Client: The target is Group 2 truncated hemoglobin GlbO, from bacteria.

Target sequence: MAAPENFYEAVGGEQTFHRIVGRFYELVAKDEVLRPLYPDEDLGAAEERLRMFLVQYWGGPHTYSMQRGHPRLRMRHVPFRIGPTERDAWLRCMRIAVDEADLSDAHRAVLWDYLQMAANSLVNSPTS

Starting minibinder sequence: MTEKEYVEEMIEWKMERHDELKEELEKNKDDEKKSKKIRSKLFDVLRDGFYLLFYLSKLEKNE

Predicted starting complex, target first:
Amino acid sequence: MAAPENFYEAVGGEQTFHRIVGRFYELVAKDEVLRPLYPDEDLGAAEERLRMFLVQYWGGPHTYSMQRGHPRLRMRHVPFRIGPTERDAWLRCMRIAVDEADLSDAHRAVLWDYLQMAANSLVNSPTS
Amino acid sequence: MTEKEYVEEMIEWKMERHDELKEELEKNKDDEKKSKKIRSKLFDVLRDGFYLLFYLSKLEKNE
Repeated sequence: MAAPENFYEAVGGEQTFHRIVGRFYELVAKDEVLRPLYPDEDLGAAEERLRMFLVQYWGGPHTYSMQRGHPRLRMRHVPFRIGPTERDAWLRCMRIAVDEADLSDAHRAVLWDYLQMAANSLVNSPTS
Repeated sequence: MTEKEYVEEMIEWKMERHDELKEELEKNKDDEKKSKKIRSKLFDVLRDGFYLLFYLSKLEKNE
């Protein structure tokens, strides 16, 4: 048995992130602002990718392995932007998902704080 | 490579960069100026990852 030293393990690992991201995309599927940002096909790929990203970001398994030795790529300008309306809808859906996840008050506050700050930062700065 | 493949590779690079930055932060935790800059870069990874994931979702129309 290992004592977790990271946030991922502390909040319940894979099961917790599966719950949060799964619920988030259930809400996205019904949200008039967010749903049009995704193709009309199923949201499963988007859900899986967001879950794997968050899992690794907070200290879980590195499911985005780099088995191909690609040269370092510079992020180029991409042709779309996210505005305050999309941010607010995203945060509305994510807040519900996080609140329903049975986290301690302390863990919920930490997780929410990071997600909220990241979403706000998306709107405040262009990508580069 | 396709635009989708490019975005997927960029997300992988961001995650590798994140891991490197976490290690760098630990080495510099007592240097307030460097730690602040590293934390800002870590936050940029989260922001850029969200952006790339949104963009990747728009590209999923390719069956």

Consultant: All structures and binding outcomes here are computed predictions, not assay measurements.

Client: What happens with tryptophan in place of the binder's Glu60?

Consultant: Predicted affinity is about the same. Glu60 forms a salt bridge with target Arg49, while tryptophan lies against Arg49, Asp40 and Ala45. The added packing may offset the lost charge pair. Glu60 stays.

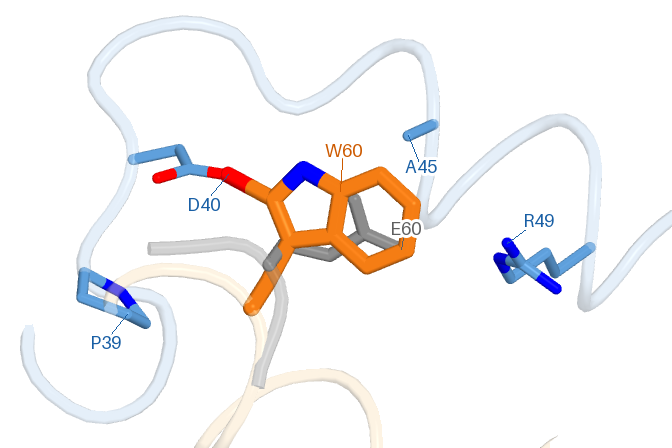
Tryptophan in place of Glu60, with the old side chain gray, the new one orange, and target residues including Asp40, Ala45 and Arg49 blue. Throughout, dashed lines are the polar contacts of just the one model drawn; only those that persist from model to model count as bonds in the text.

Client: And serine in place of Tyr55?

Consultant: Predicted binding hardly changes. Tyrosine covers target Val78, Pro79 and Phe80, whereas serine only grazes that patch. The ring seems dispensable, though it is retained.

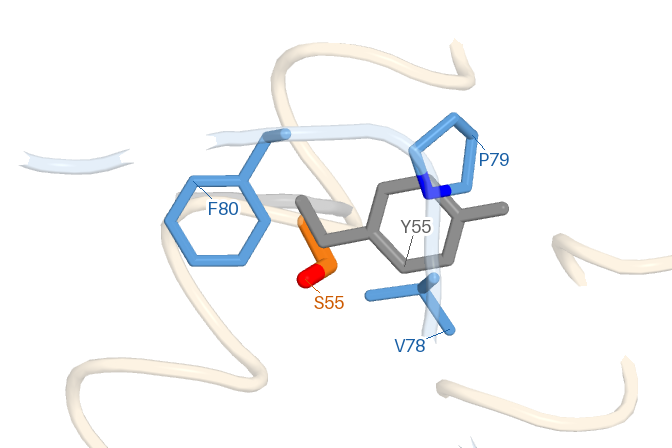
Serine in place of Tyr55, beside target Val78, Pro79 and Phe80.

Client: What about leucine in place of Gly49, with histidine in place of Lys61?

Consultant: Predicted affinity falls. Originally, Gly49 brushes target Phe53 and Lys61 rests on target Pro39. Leucine might crowd a tight space, but the variant has no reliably modelled pose, and neither substitution can be blamed alone.

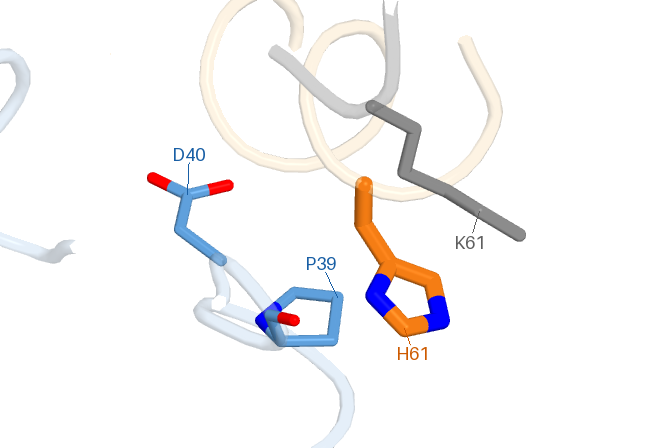
Histidine in place of Lys61, near target Pro39 and Asp40.

Client: Alanine in place of Phe43, together with aspartate in place of Arg47?

Consultant: Predicted binding is much weaker. The original pair covers target Met117, Ala118, Ser121 and Leu122. Shorter side chains plausibly leave that helix uncovered, although the variant's placement is too uncertain to describe its contacts.

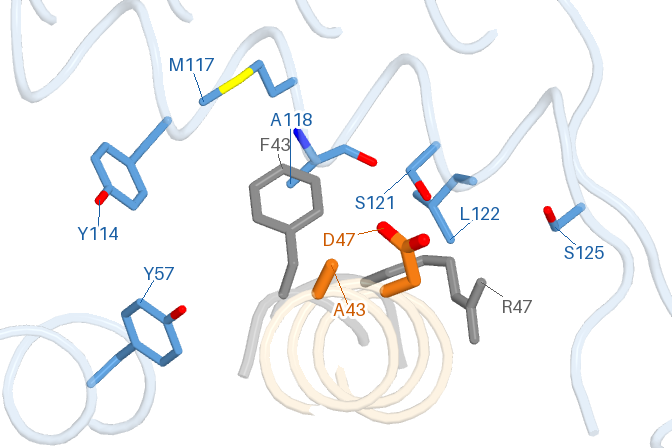
Alanine in place of Phe43 and aspartate in place of Arg47, overlaid on the earlier design's pose near target Met117, Ala118, Ser121 and Leu122.

Client: How does methionine in place of both Phe50 and Leu53 fare?

Consultant: Predicted affinity holds about level. Met53 keeps leucine's contacts with target Arg49, Leu50 and Phe53. Met50 retains only target Trp90 and Ala118 from the broad hydrophobic pocket phenylalanine occupies, suggesting that a flexible nonpolar chain can suffice. Neither is adopted.

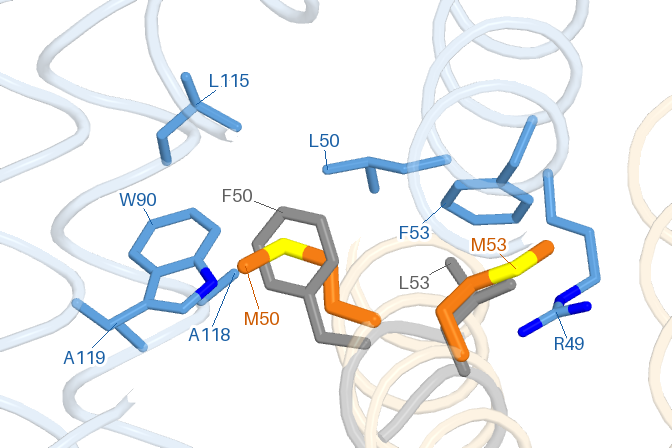
Methionine in place of Phe50 and Leu53, among target Arg49, Leu50, Phe53, Trp90 and Ala118.

Client: Leucine in place of Tyr55?

Consultant: There is little change in predicted binding. Leucine touches target Val78 but gives up Pro79 and Phe80. As with serine, full coverage of this loop appears unnecessary.

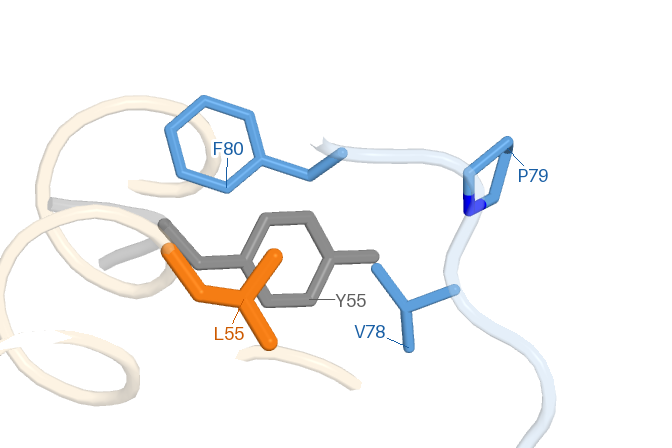
Leucine in place of Tyr55, beside target Val78, Pro79 and Phe80.

Client: What about glutamate in place of Met15 and isoleucine in place of Glu16?

Consultant: Predicted affinity is similar. Glutamate, perhaps because it is also long, preserves methionine's packing against target Phe53, Gln56 and Tyr64, and its backbone hydrogen-bonds to Gln56. Either residue at position 16 only skims target Met66.

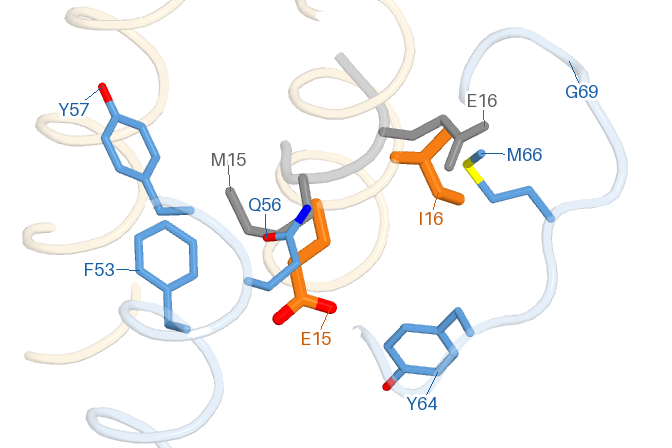
Glutamate in place of Met15 and isoleucine in place of Glu16, near target Phe53, Gln56, Tyr64 and Met66.

Client: And lysine in place of Glu3?

Consultant: Predicted binding is essentially unchanged. The salt bridge to target Arg76 disappears and lysine finds no lasting partner, so that bridge seems optional here. The starting sequence remains the best design so far.

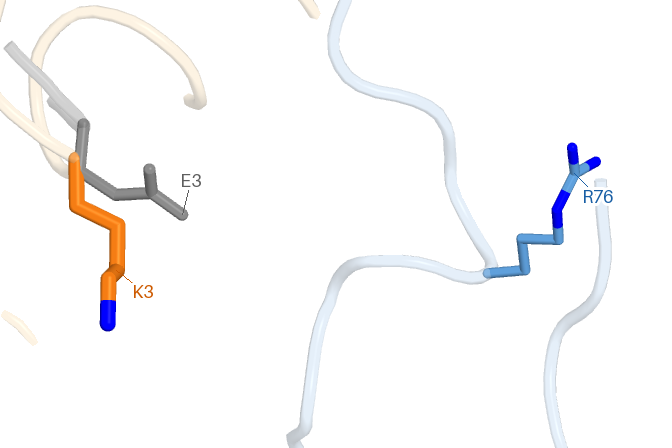
Lysine in place of Glu3, near target Arg76.

Client: What does asparagine in place of His18 do?

Consultant: Predicted affinity rises sharply. Both residues lie against target Tyr57, but the hydrogen bond shifts from Tyr57's backbone to that of Gln56. Binder Lys22 also gains hydrogen bonds to both backbones. The smaller amide may let the first helix settle more favorably. This becomes the best design so far.

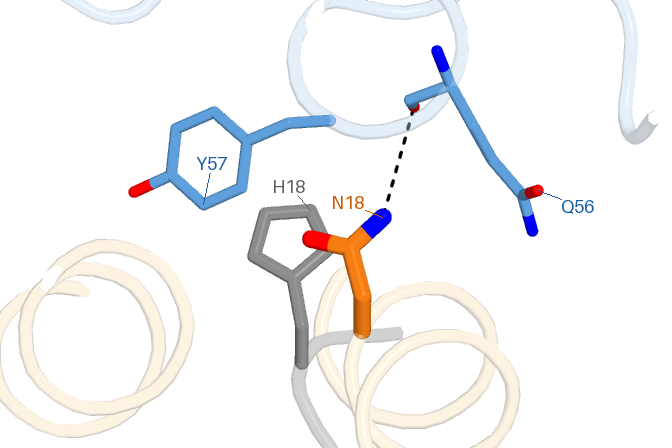
Asparagine in place of His18, beside target Gln56 and Tyr57.

Client: Building on that, methionine in place of Phe54?

Consultant: Predicted affinity barely moves. Methionine keeps target Phe80 and Ile82 while losing Leu37, Trp90 and Leu122. Partial nonpolar coverage seems adequate, but Phe54 stays.

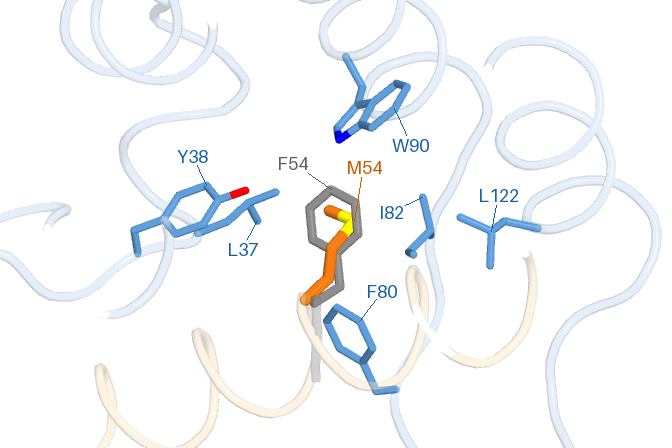
Methionine in place of Phe54, among target Leu37, Phe80, Ile82, Trp90 and Leu122.

Client: Aspartate in place of Glu3, plus arginine in place of Ser57?

Consultant: Predicted affinity is far lower. The shorter aspartate loses the salt bridge to target Arg76. Arginine meets target Tyr38 as serine does, but nearby binder Lys61 loses contacts with target Pro36 and Tyr38. Since losing the bridge is tolerated in an earlier variant, arginine's bulk or charge is the likelier cause, though it is not isolated.

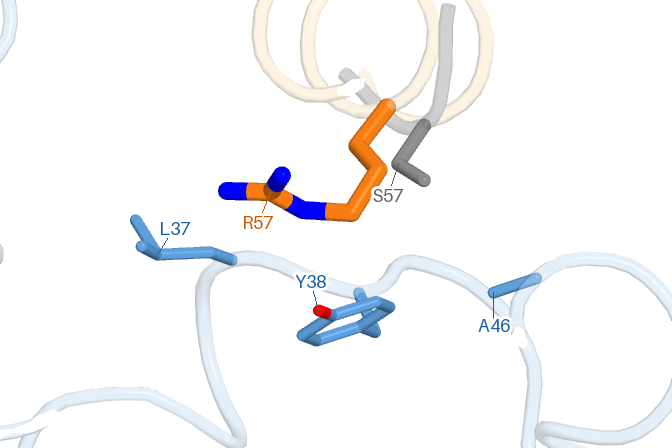
Arginine in place of Ser57, near target Leu37, Tyr38 and Ala46.

Client: What about alanine in place of Asn18?

Consultant: Predicted binding becomes much weaker. Alanine cannot make the side-chain hydrogen bond to the backbone of target Gln56 and scarcely reaches Tyr57. This supports a specific role for the amide, which stays.

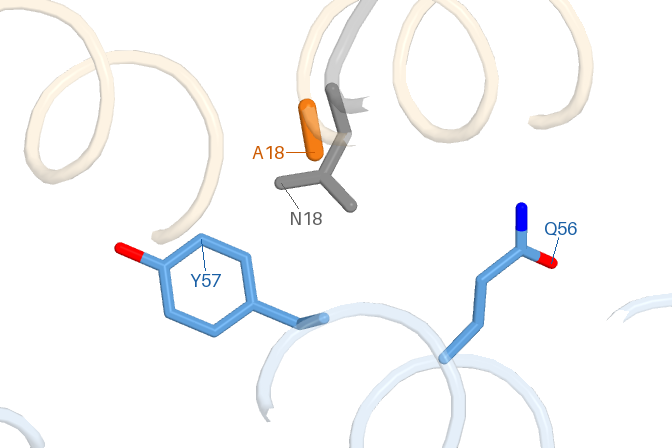
Alanine in place of Asn18, beside target Gln56 and Tyr57.

Client: Tyrosine in place of Leu46, with isoleucine in place of Phe50?

Consultant: Predicted affinity falls steeply. Tyrosine gains target Leu54 and Leu115 but loses Trp58, while isoleucine keeps only target Trp90. A bulky polar ring beside a chain that branches near the backbone may fit the pocket poorly, but their effects cannot be separated.

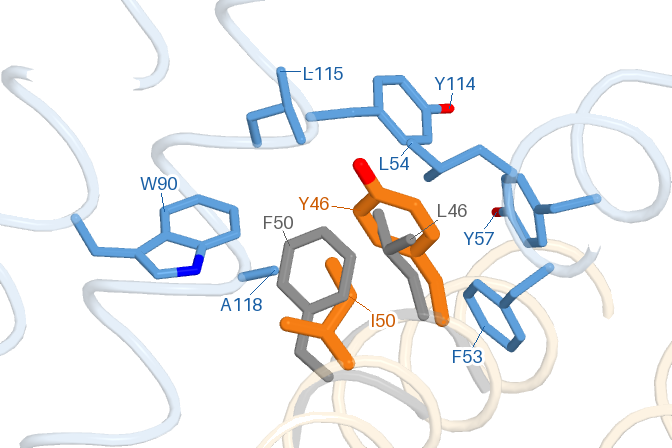
Tyrosine in place of Leu46 and isoleucine in place of Phe50, among target Leu54, Tyr57, Trp90 and Leu115.

Client: And leucine in place of Asp19?

Consultant: This variant's predicted binding is far weaker. A hydrogen bond to target Gln56 gives way to packing against His62 and Met66, and binder Lys61 loses hydrogen bonds elsewhere. Nonpolar contact apparently cannot replace the polar link.

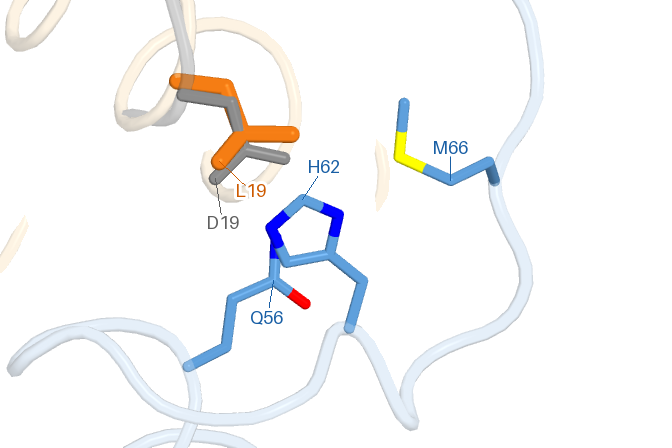
Leucine in place of Asp19, near target Gln56, His62 and Met66.

Client: Methionine in place of Leu42?

Consultant: Predicted affinity stays roughly the same. Both residues hydrogen-bond to target Tyr57 through their own backbone, which probably explains the tolerance. Leu42 is kept.

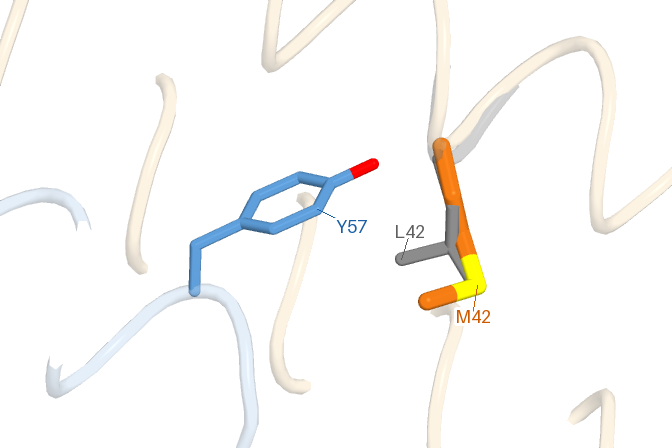
Methionine in place of Leu42, beside target Tyr57.

Client: How about tyrosine in place of Ser57?

Consultant: Predicted binding is weaker. Tyrosine keeps the contact with target Tyr38 and adds hydrogen bonds to Tyr25 and the Ala46 backbone. However, binder Lys22 and Lys61 each lose a hydrogen bond to the target backbone. Accommodating the ring may cost more than it returns.

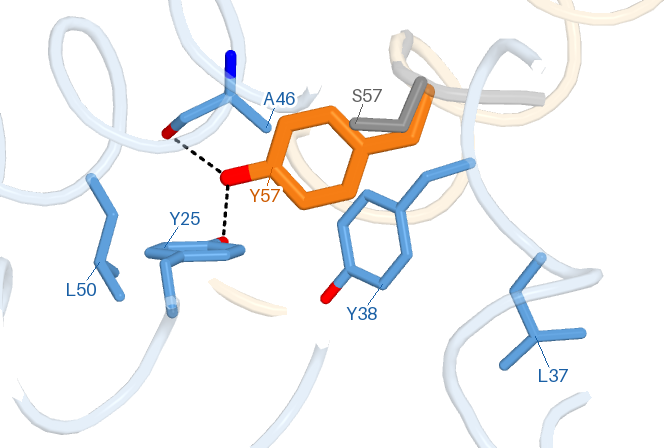
Tyrosine in place of Ser57, among target Tyr25, Tyr38 and Ala46.

Client: Asparagine in place of Met15?

Consultant: Predicted affinity is much lower. Asparagine holds on to target Gln56 but loses Phe53 and Tyr64. Glutamate reaches both rings and is tolerated in the earlier paired variant, so length seems more important here than polarity.

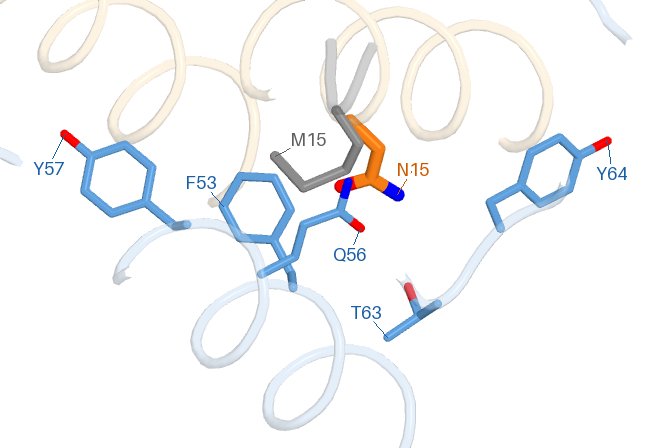
Asparagine in place of Met15, near target Phe53, Gln56 and Tyr64.

Client: What about leucine in place of Phe50 and tyrosine in place of Lys58?

Consultant: Predicted affinity is higher. Leucine touches less of the pocket than phenylalanine, keeping target Phe53 and Trp90, and tyrosine rests on target Phe80 as lysine does. An easier pocket fit or ring-to-ring packing could help, but the contacts do not explain the gain or show which substitution supplies it. Both join Asn18 in the best design so far.

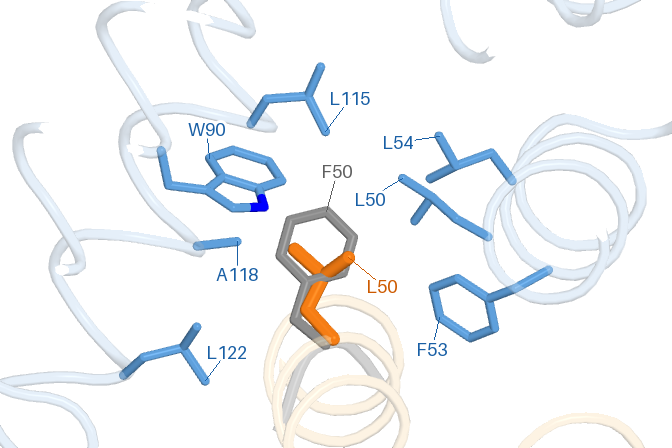
Leucine in place of Phe50, among target residues including Phe53, Trp90 and Ala118.

Client: And alanine in place of Ser57?

Consultant: Predicted binding is comparable. Alanine sits against target Tyr38 just as serine does, suggesting that small size matters more than the hydroxyl. Ser57 stays.

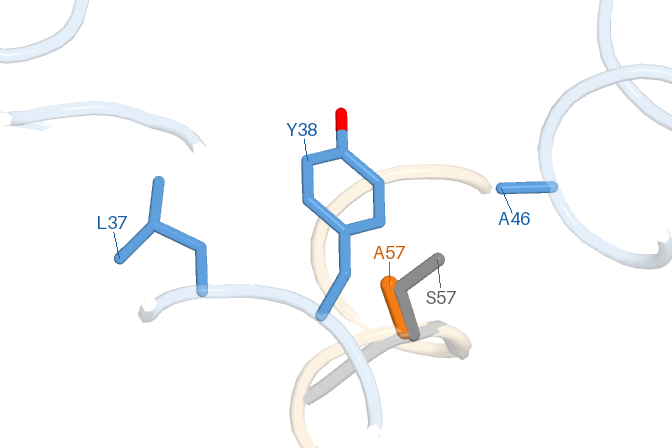
Alanine in place of Ser57, near target Leu37, Tyr38 and Ala46.

Client: Which design is best overall?

Consultant: The one with asparagine in place of His18, leucine in place of Phe50 and tyrosine in place of Lys58. Its predicted binding is much stronger than the starting design's, and its interface is modelled with confidence.

Final sequence: MTEKEYVEEMIEWKMERNDELKEELEKNKDDEKKSKKIRSKLFDVLRDGLYLLFYLSYLEKNE

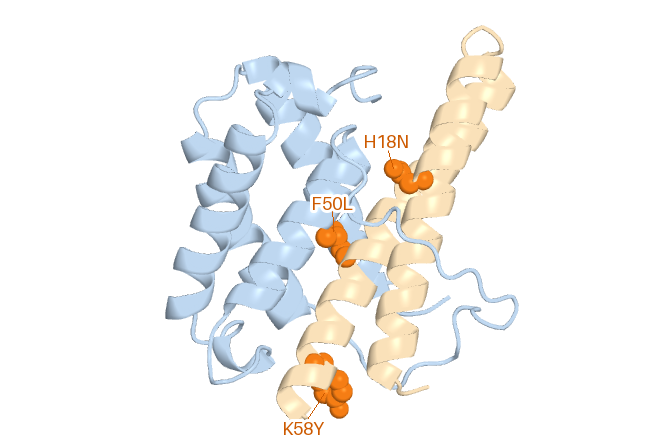
The whole final complex, with the target pale blue, the binder pale orange and the side chains that differ from the start as orange spheres.

Client: So what does this target want from a binder?

Consultant: On the binder's first helix, the predictions favor hydrogen-bonding side chains around target Gln56 and Tyr57, supplied by Asn18, Asp19 and Lys22, although Asn18's own hydrogen bond is absent from the final model. Position 15 appears to need enough length to reach target Phe53 and Tyr64.

On the second helix, they favor nonpolar packing from binder Phe43, Leu46, Leu50, Leu53 and Phe54 across target Phe53, Trp90, Ala118 and their neighbors. Alongside sit binder Arg47, against target Ser121 and Leu122, and binder Tyr58, against target Phe80. Position 57 does best small, while positions 42, 54, 55 and 60 tolerate the substitutions tried.

The predictions argue against nonpolar replacements at 18 or 19, a short chain at 15, bulk at 57, shortening 43 and 47 together, and pairing Tyr46 with Ile50 or Leu49 with His61. Fit and well-placed polar groups appear to matter more than simply adding contacts.